Researcher: The target is tellurite resistance protein TerB from Rhizobium sp. RU36D.

Target sequence: MLAIVRDEAAILASVSRSDGIMKPVETSAMLDYLLWRIERHGIYPTDDEAENIRRYLERLRPGPDAIDRAVRNLGNLDHRTLARMFGACVAVMDADGVRRREERNLINSLAVELTGVSLF

Starting nanobody, numbered sequentially rather than by an antibody scheme: EVQLVESGGGTVQPGGSLRLSCEVSGTGITVLAMGWDRQAPGKQRELVATIVNVHPPIYADSVKGRFAISRDKDKNTVYLEMNNLKPEDTAVYYCDVFFYDGGTSKFAESWGQGTQVTVSS

This is the structural model for those sequences.
């Protein structure tokens, strides 16, 4: 089930870490989105499986190669799926009530690369 | 749970204009994206336009330059201005919303029941 969302997890983690350490509230928002994506494939994770995904996110440090691969793979998704992923990026960015310029700039760069338009 | 109320459909001649609206209501939700799909008879449902909580919008190529989506940030209402309408725009138009429910800690999406747009000569 991680294979279904691996590329999106890399994107979300890169947004969350763009200006520092990923916070628990950001990890929770990321997990909630990834579970929604998994469930849309007809897979319903158990509580233990969801906690395994949370631990994966807490350790995830995507490097440039992982991000480049994720962008190439996500470029094949339809625009609706991409819009939902960017909505989730905004939710992660806003999870602690503080919007940061580095996170905003990264989200815009990804949106331009994947859809041709910025979000901000 | 959320409710979506669509309005503004109807019948127009080619070259005409219509404005669709959709109001989203629900307690304890954060709206992350709104948009419009359409389904013509015998065809698959297709994305028309979507707007994330920030600008700018994303459009299908077939409507770019003719349609404009906008959102009233205070009312969770999305609009679709449709200009220079063509017979191929004839379809049922569905409002959609992508949201986070703070009470259940879940992302979700919902769709309206649809509103008919007919472009006929």

Modeller: All structures and binding outcomes here are computed predictions, not measurements.

Researcher: What does p.Ile58Gln do in the binder's CDR2?

Modeller: Predicted binding is about the same. Glutamine rests against target His79 and Thr115 just as isoleucine does, so this spot seems to accept a polar side chain. The starting design remains the parent, the best design so far, on which each candidate is built.

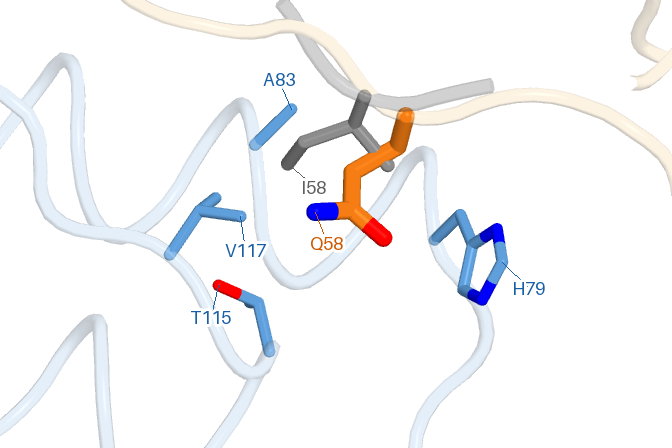
p.Ile58Gln near target His79 and Thr115, with the old side chain gray, the new one orange and target residues blue. Only one of the repeated predictions is pictured each time, with dashes for its possible hydrogen bonds; the description keeps to bonds found in a majority of the models.

Researcher: And p.Leu32Pro + p.Phe98His, in CDR1 and CDR3?

Modeller: Predicted binding is much weaker. In the parent, Leu32 covers target Gly87 and Ala91, while Phe98 sits against target Tyr33, Trp36 and Arg84. The candidate has no reliably modelled binding position, so its contacts can't be read. Proline may distort the loop, and histidine offers less hydrophobic surface, but their effects can't be separated. Both are dropped.

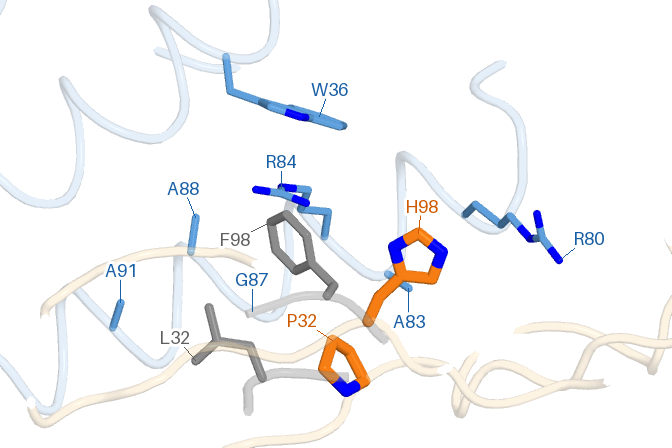
p.Leu32Pro + p.Phe98His, with target Trp36, Arg84, Gly87 and Ala91.

Researcher: How about p.Pro56Leu in CDR2 with p.Ala108Gly + p.Glu109Asp in CDR3?

Modeller: Together they make predicted binding much stronger, and this becomes the parent. Leu56 keeps proline's contacts with target Val117 and Leu119 and also reaches Phe86 and Thr115. Asp109 retains the salt bridges to target Arg40 and Arg84, and position 108 still only grazes target Trp36. Binder Ile58 and Phe98 newly touch target Ala83 and Gly87, respectively. Leucine filling a hydrophobic patch is a plausible explanation, though no substitution is isolated.

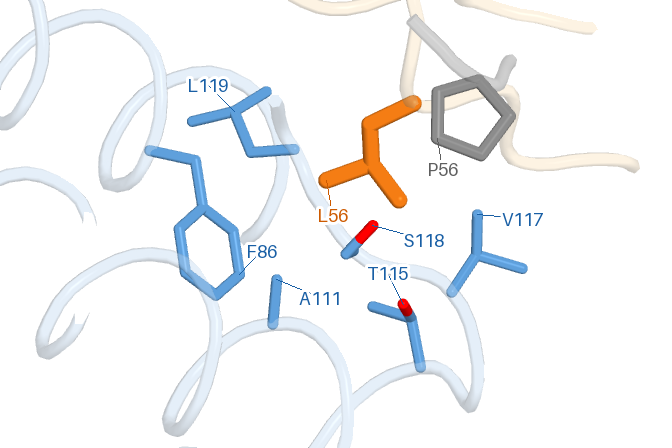
p.Pro56Leu among target Phe86, Thr115, Val117 and Leu119.

Researcher: What happens with p.Asn53Glu in CDR2?

Modeller: Predicted binding is stronger, so Glu53 is carried forward. Asparagine only brushes target Leu119 and Phe120. The longer glutamate lies against target Val90 and Leu119 and forms a salt bridge with Arg99. It probably suits a site where a positive charge borders a nonpolar surface.

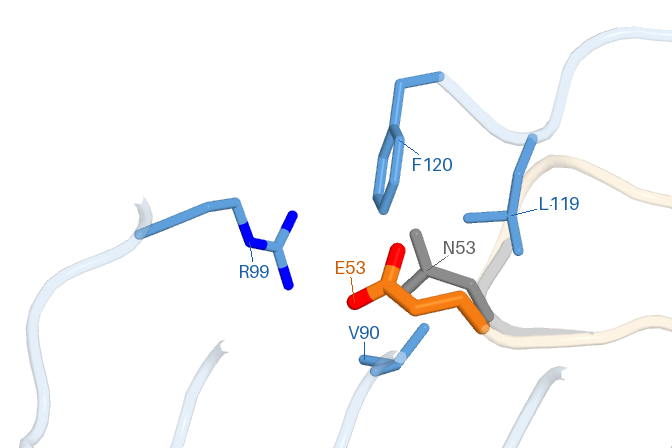
p.Asn53Glu with target Val90, Arg99, Leu119 and Phe120.

Researcher: And p.Ser105Arg in CDR3?

Modeller: There is no real change in predicted binding. Arginine turns serine's faint contact with target Asp32 into a salt bridge, but competition from water and the cost of ordering a flexible side chain may cancel the benefit. The parent keeps serine.

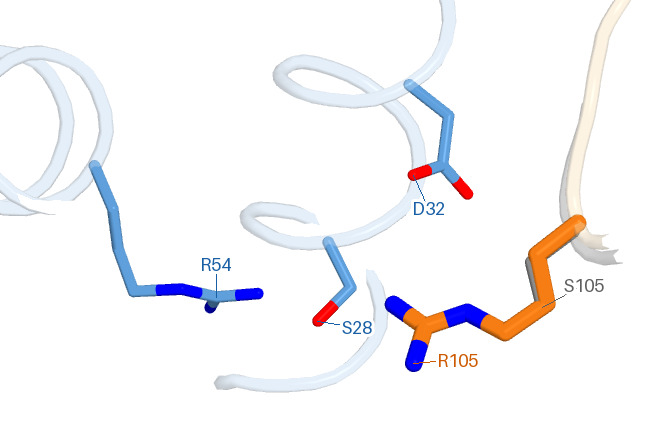
p.Ser105Arg near target Ser28 and Asp32.

Researcher: What about p.Ser105Asn + p.Asp109Ser?

Modeller: Predicted binding holds level, and the parent stays. Asn105 is as marginal to target Asp32 as serine is. Ser109 gives up the salt bridges to target Arg40 and Arg84, which suggests that they contribute less than their appearance implies.

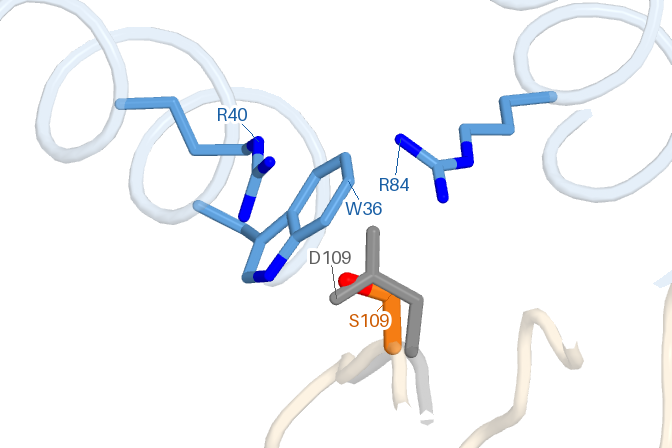
p.Asp109Ser beside target Trp36, Arg40 and Arg84.

Researcher: How does p.Val31Pro + p.Ile58Gln + p.Ser105Arg compare?

Modeller: It matches the parent in predicted binding and isn't adopted. CDR1 position 31 has no consistent target contact with either residue. Gln58 hydrogen-bonds to target His79 and trades Ala83 for Thr115, while Arg105 now only skims target Ser28 and Asp32. Binder Ala33 gains contact with target Ala83, but Phe98 and Tyr100 lose their packing against target Gly87 and Asp32, respectively. Gains and losses may offset each other.

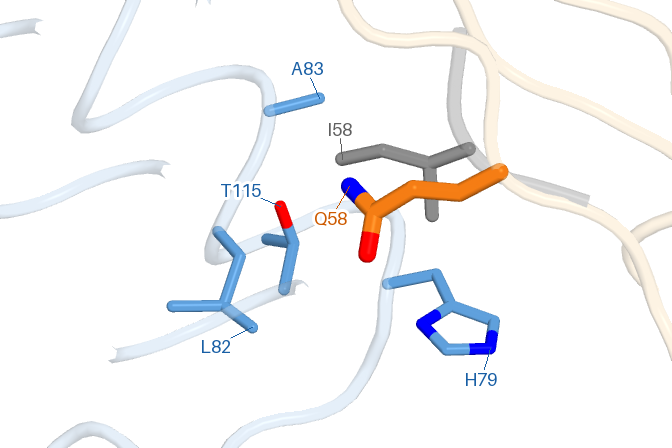
p.Ile58Gln with target His79, Ala83 and Thr115.

Researcher: And p.Phe107Leu + p.Gly108Ile in CDR3?

Modeller: Predicted binding becomes much weaker, so both are discarded. Phe107 spans target Asp32, Tyr33, Trp36 and Ala91, and its backbone hydrogen-bonds to Trp36. Leucine loses that bond and the Ala91 contact, while Ile108 finds no lasting partner. Binder Leu32 also loses target Ala91, and Phe98 loses target Tyr33 and Gly87. Removing the ring, crowding the loop at position 108, or both may unsettle the whole cluster.

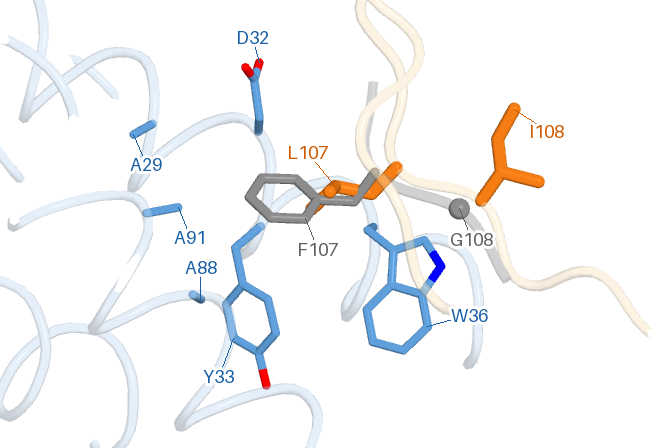
p.Phe107Leu + p.Gly108Ile near target Asp32, Tyr33, Trp36 and Ala91.

Researcher: What does p.His55Ser + p.Asp109Glu give?

Modeller: Essentially unchanged predicted binding. In CDR2, Ser55 replaces histidine's packing on target Leu119 and Phe120 with a hydrogen bond to the Leu119 backbone. Glu109 lies against target Trp36 and keeps the Arg84 salt bridge, though not the one to Arg40. These look like even exchanges, and the parent stands.

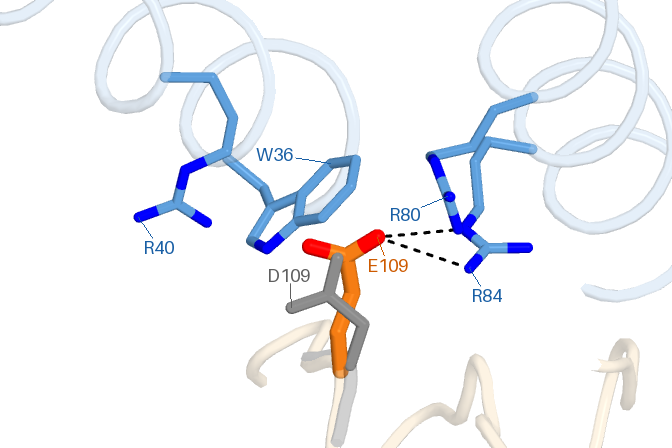
p.Asp109Glu with target Trp36, Arg40 and Arg84.

Researcher: How about p.Ile58Leu + p.Tyr100Lys + p.Ser105Ala?

Modeller: Again, predicted binding is about the same, and none is kept. Leu58 adds target Thr115 to the existing His79 and Ala83 contacts. In CDR3, Lys100 loses tyrosine's hydrogen bond and packing with target Asp32, forming no salt bridge despite its charge. Ala105, like serine, hardly meets Asp32. Tyr100 seems replaceable, at least in this combination.

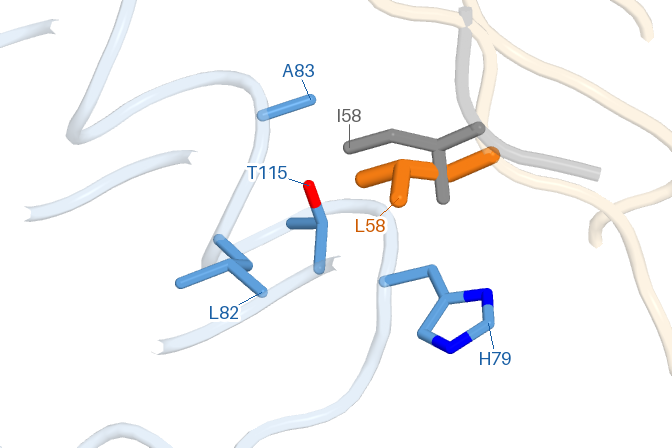
p.Ile58Leu near target His79, Ala83 and Thr115.

Researcher: And p.Pro57Lys + p.Ile58Gln in CDR2?

Modeller: This pair has stronger predicted binding and becomes the parent. Gln58 stays against target His79 and hydrogen-bonds to its backbone, while leaving Ala83. Lys57, like proline, only grazes target Val117, and binder Phe98 loses target Gly87. Since glutamine brings no gain in the earlier candidates, removing proline might let it settle differently, but Lys57 isn't assessed alone.

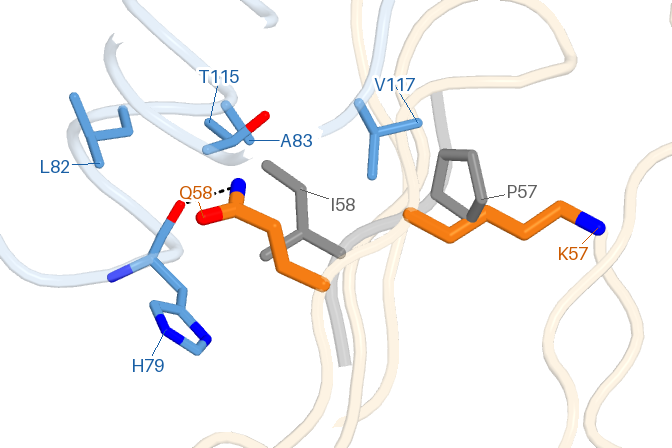
p.Pro57Lys + p.Ile58Gln with target His79, Ala83 and Val117.

Researcher: What about p.Asp109Trp?

Modeller: Predicted binding is weaker, so aspartate stays. Tryptophan lies against target Arg40, Arg80 and Arg84, giving up both salt bridges and the packing with Trp36. Because serine also loses those bridges without an evident penalty, the bulky ring is a likelier cause than the missing charge alone.

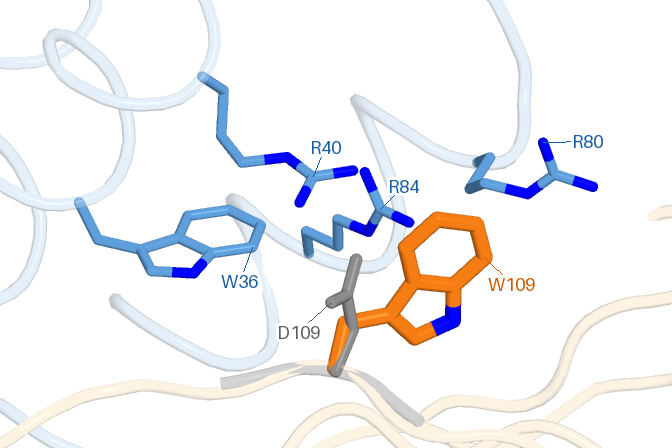
p.Asp109Trp among target Trp36, Arg40, Arg80 and Arg84.

Researcher: And p.Gly28Phe in CDR1?

Modeller: It leaves predicted binding where it is. Neither residue makes sustained contact with the target, so the added ring has no evident surface to bury there. Glycine is retained.

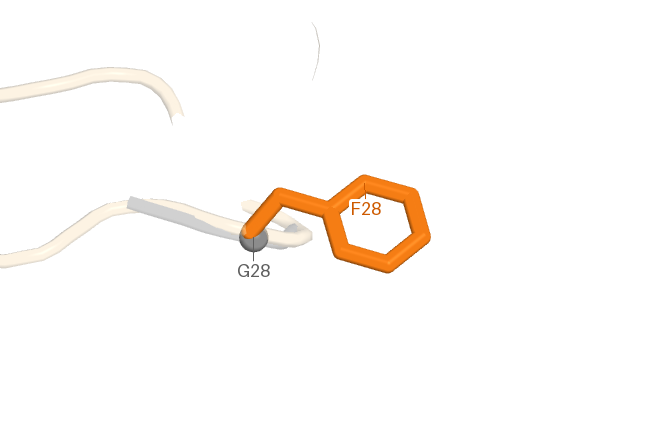
p.Gly28Phe, with no target residue close enough to draw.

Researcher: What comes of p.Asp96Asn + p.Asp109Thr in CDR3?

Modeller: Predicted binding shows little difference, and the parent is unchanged. Asn96 loses the salt bridge to target Arg80. Thr109 loses those to target Arg40 and Arg84 but still rests on Trp36. With both charges removed at no clear cost, modest neutral side chains appear acceptable beside these arginines.

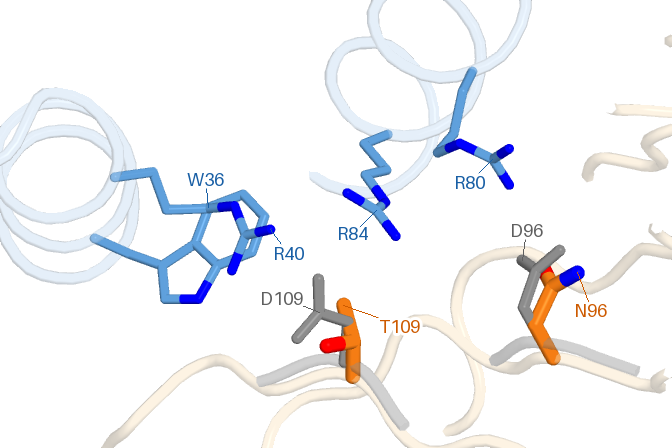
p.Asp96Asn + p.Asp109Thr with target Trp36, Arg40, Arg80 and Arg84.

Researcher: How does p.Val52Phe + p.Leu56Arg + p.Asp96Pro fare?

Modeller: Its predicted binding is much weaker, and it is set aside. In CDR2, Phe52 keeps target Phe86 and Leu119 but exchanges Ala83 for Gly87 and Val90. Arg56 leaves target Phe86 and hydrogen-bonds to Thr115, while Pro96 loses the Arg80 salt bridge.

Binder Thr50 loses target Ala83, Glu53 loses target Leu119, and Gln58 loses its hydrogen bond. Binder Phe107 does gain target Ala88 and a backbone hydrogen bond to Trp36. Bulk and charge may displace CDR2, or proline may strain CDR3. The lost salt bridge alone is an unlikely cause, given the result with Asn96.

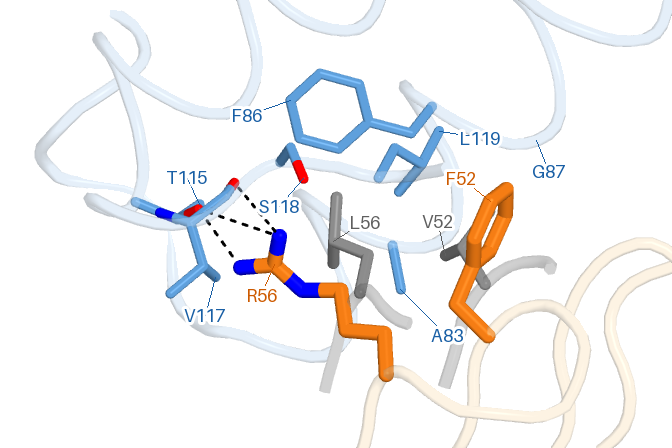
p.Val52Phe + p.Leu56Arg near target Ala83, Phe86, Thr115 and Leu119.

Researcher: And p.Thr50Ile + p.Glu53Asn + p.Leu56Ile, all in CDR2?

Modeller: Weaker predicted binding, so the parent stays. Ile50 adds target Arg80 to its Ala83 contact, Ile56 adds target Thr115 and Val117, and binder Phe107 makes the same gains as in the previous candidate. However, Asn53 exchanges the target Arg99 salt bridge and packing on Val90, Leu119 and Phe120 for a hydrogen bond to the Leu119 backbone. Binder Gln58 also loses its hydrogen bond. Reversing the helpful Glu53 substitution probably contributes, though the other two may as well.

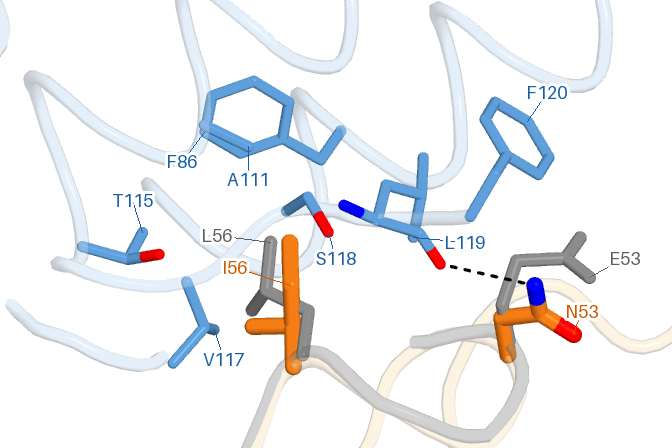
p.Glu53Asn + p.Leu56Ile with target Phe86, Val117, Leu119 and Phe120.

Researcher: What does p.Tyr59Thr do in CDR2?

Modeller: Predicted binding is comparable, and tyrosine is kept. The backbone hydrogen bond from binder position 59 to target His79 fades to a slight contact, while binder Asp96 gains a salt bridge to target Arg84. The two may balance out.

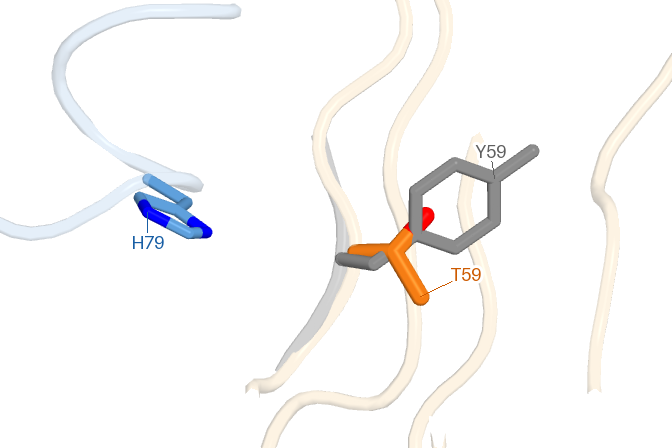
p.Tyr59Thr beside target His79.

Researcher: Which design is best overall?

Modeller: The one carrying p.Asn53Glu + p.Pro56Leu + p.Pro57Lys + p.Ile58Gln + p.Ala108Gly + p.Glu109Asp. Its predicted binding is much stronger than the starting nanobody's, and its interface is modelled with confidence.

Its sequence: EVQLVESGGGTVQPGGSLRLSCEVSGTGITVLAMGWDRQAPGKQRELVATIVEVHLKQYADSVKGRFAISRDKDKNTVYLEMNNLKPEDTAVYYCDVFFYDGGTSKFGDSWGQGTQVTVSS

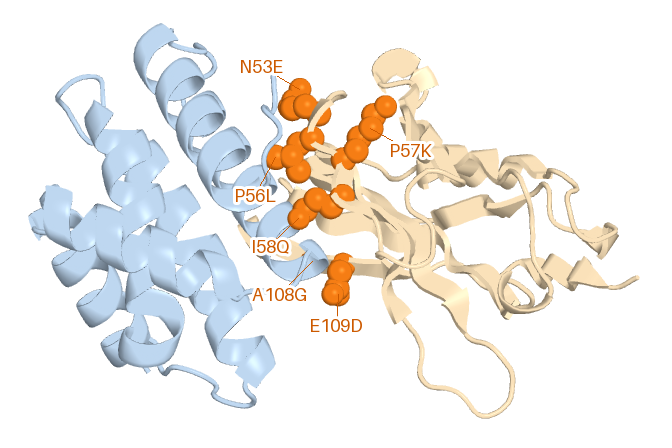
The final complex, with the target pale blue, the binder pale orange and side chains that differ from the start as orange spheres.

Researcher: What does this target want from a binder?

Modeller: The predictions favor covering two largely hydrophobic patches. Binder aromatics Phe98 and Phe107 meet target Tyr33 and Trp36, with binder Leu32 nearby on target Gly87 and Ala91. Medium-sized aliphatic residues, binder Val52 and Leu56, cover target Phe86 and Leu119. The evidence for these comes from combined substitutions.

The clearest single gain is binder Glu53, which pairs with target Arg99 while lying along the second patch. The predictions also favor binder Lys57 and Gln58 together, with glutamine bonding to the target His79 backbone. Binder Asp37, Asp96 and Asp109 face the target's Arg40, Arg80 and Arg84 cluster, although modest neutral residues are tolerated at 96 and 109.

Avoid tryptophan at binder position 109. Be wary of combinations that replace the two phenylalanines, enlarge Gly108, put proline at 32 or 96, or bring bulk to 52 and charge to 56. Little predicted benefit comes from the substitutions at binder positions 28, 31 and 105, which make marginal or inconsistent target contacts, if any.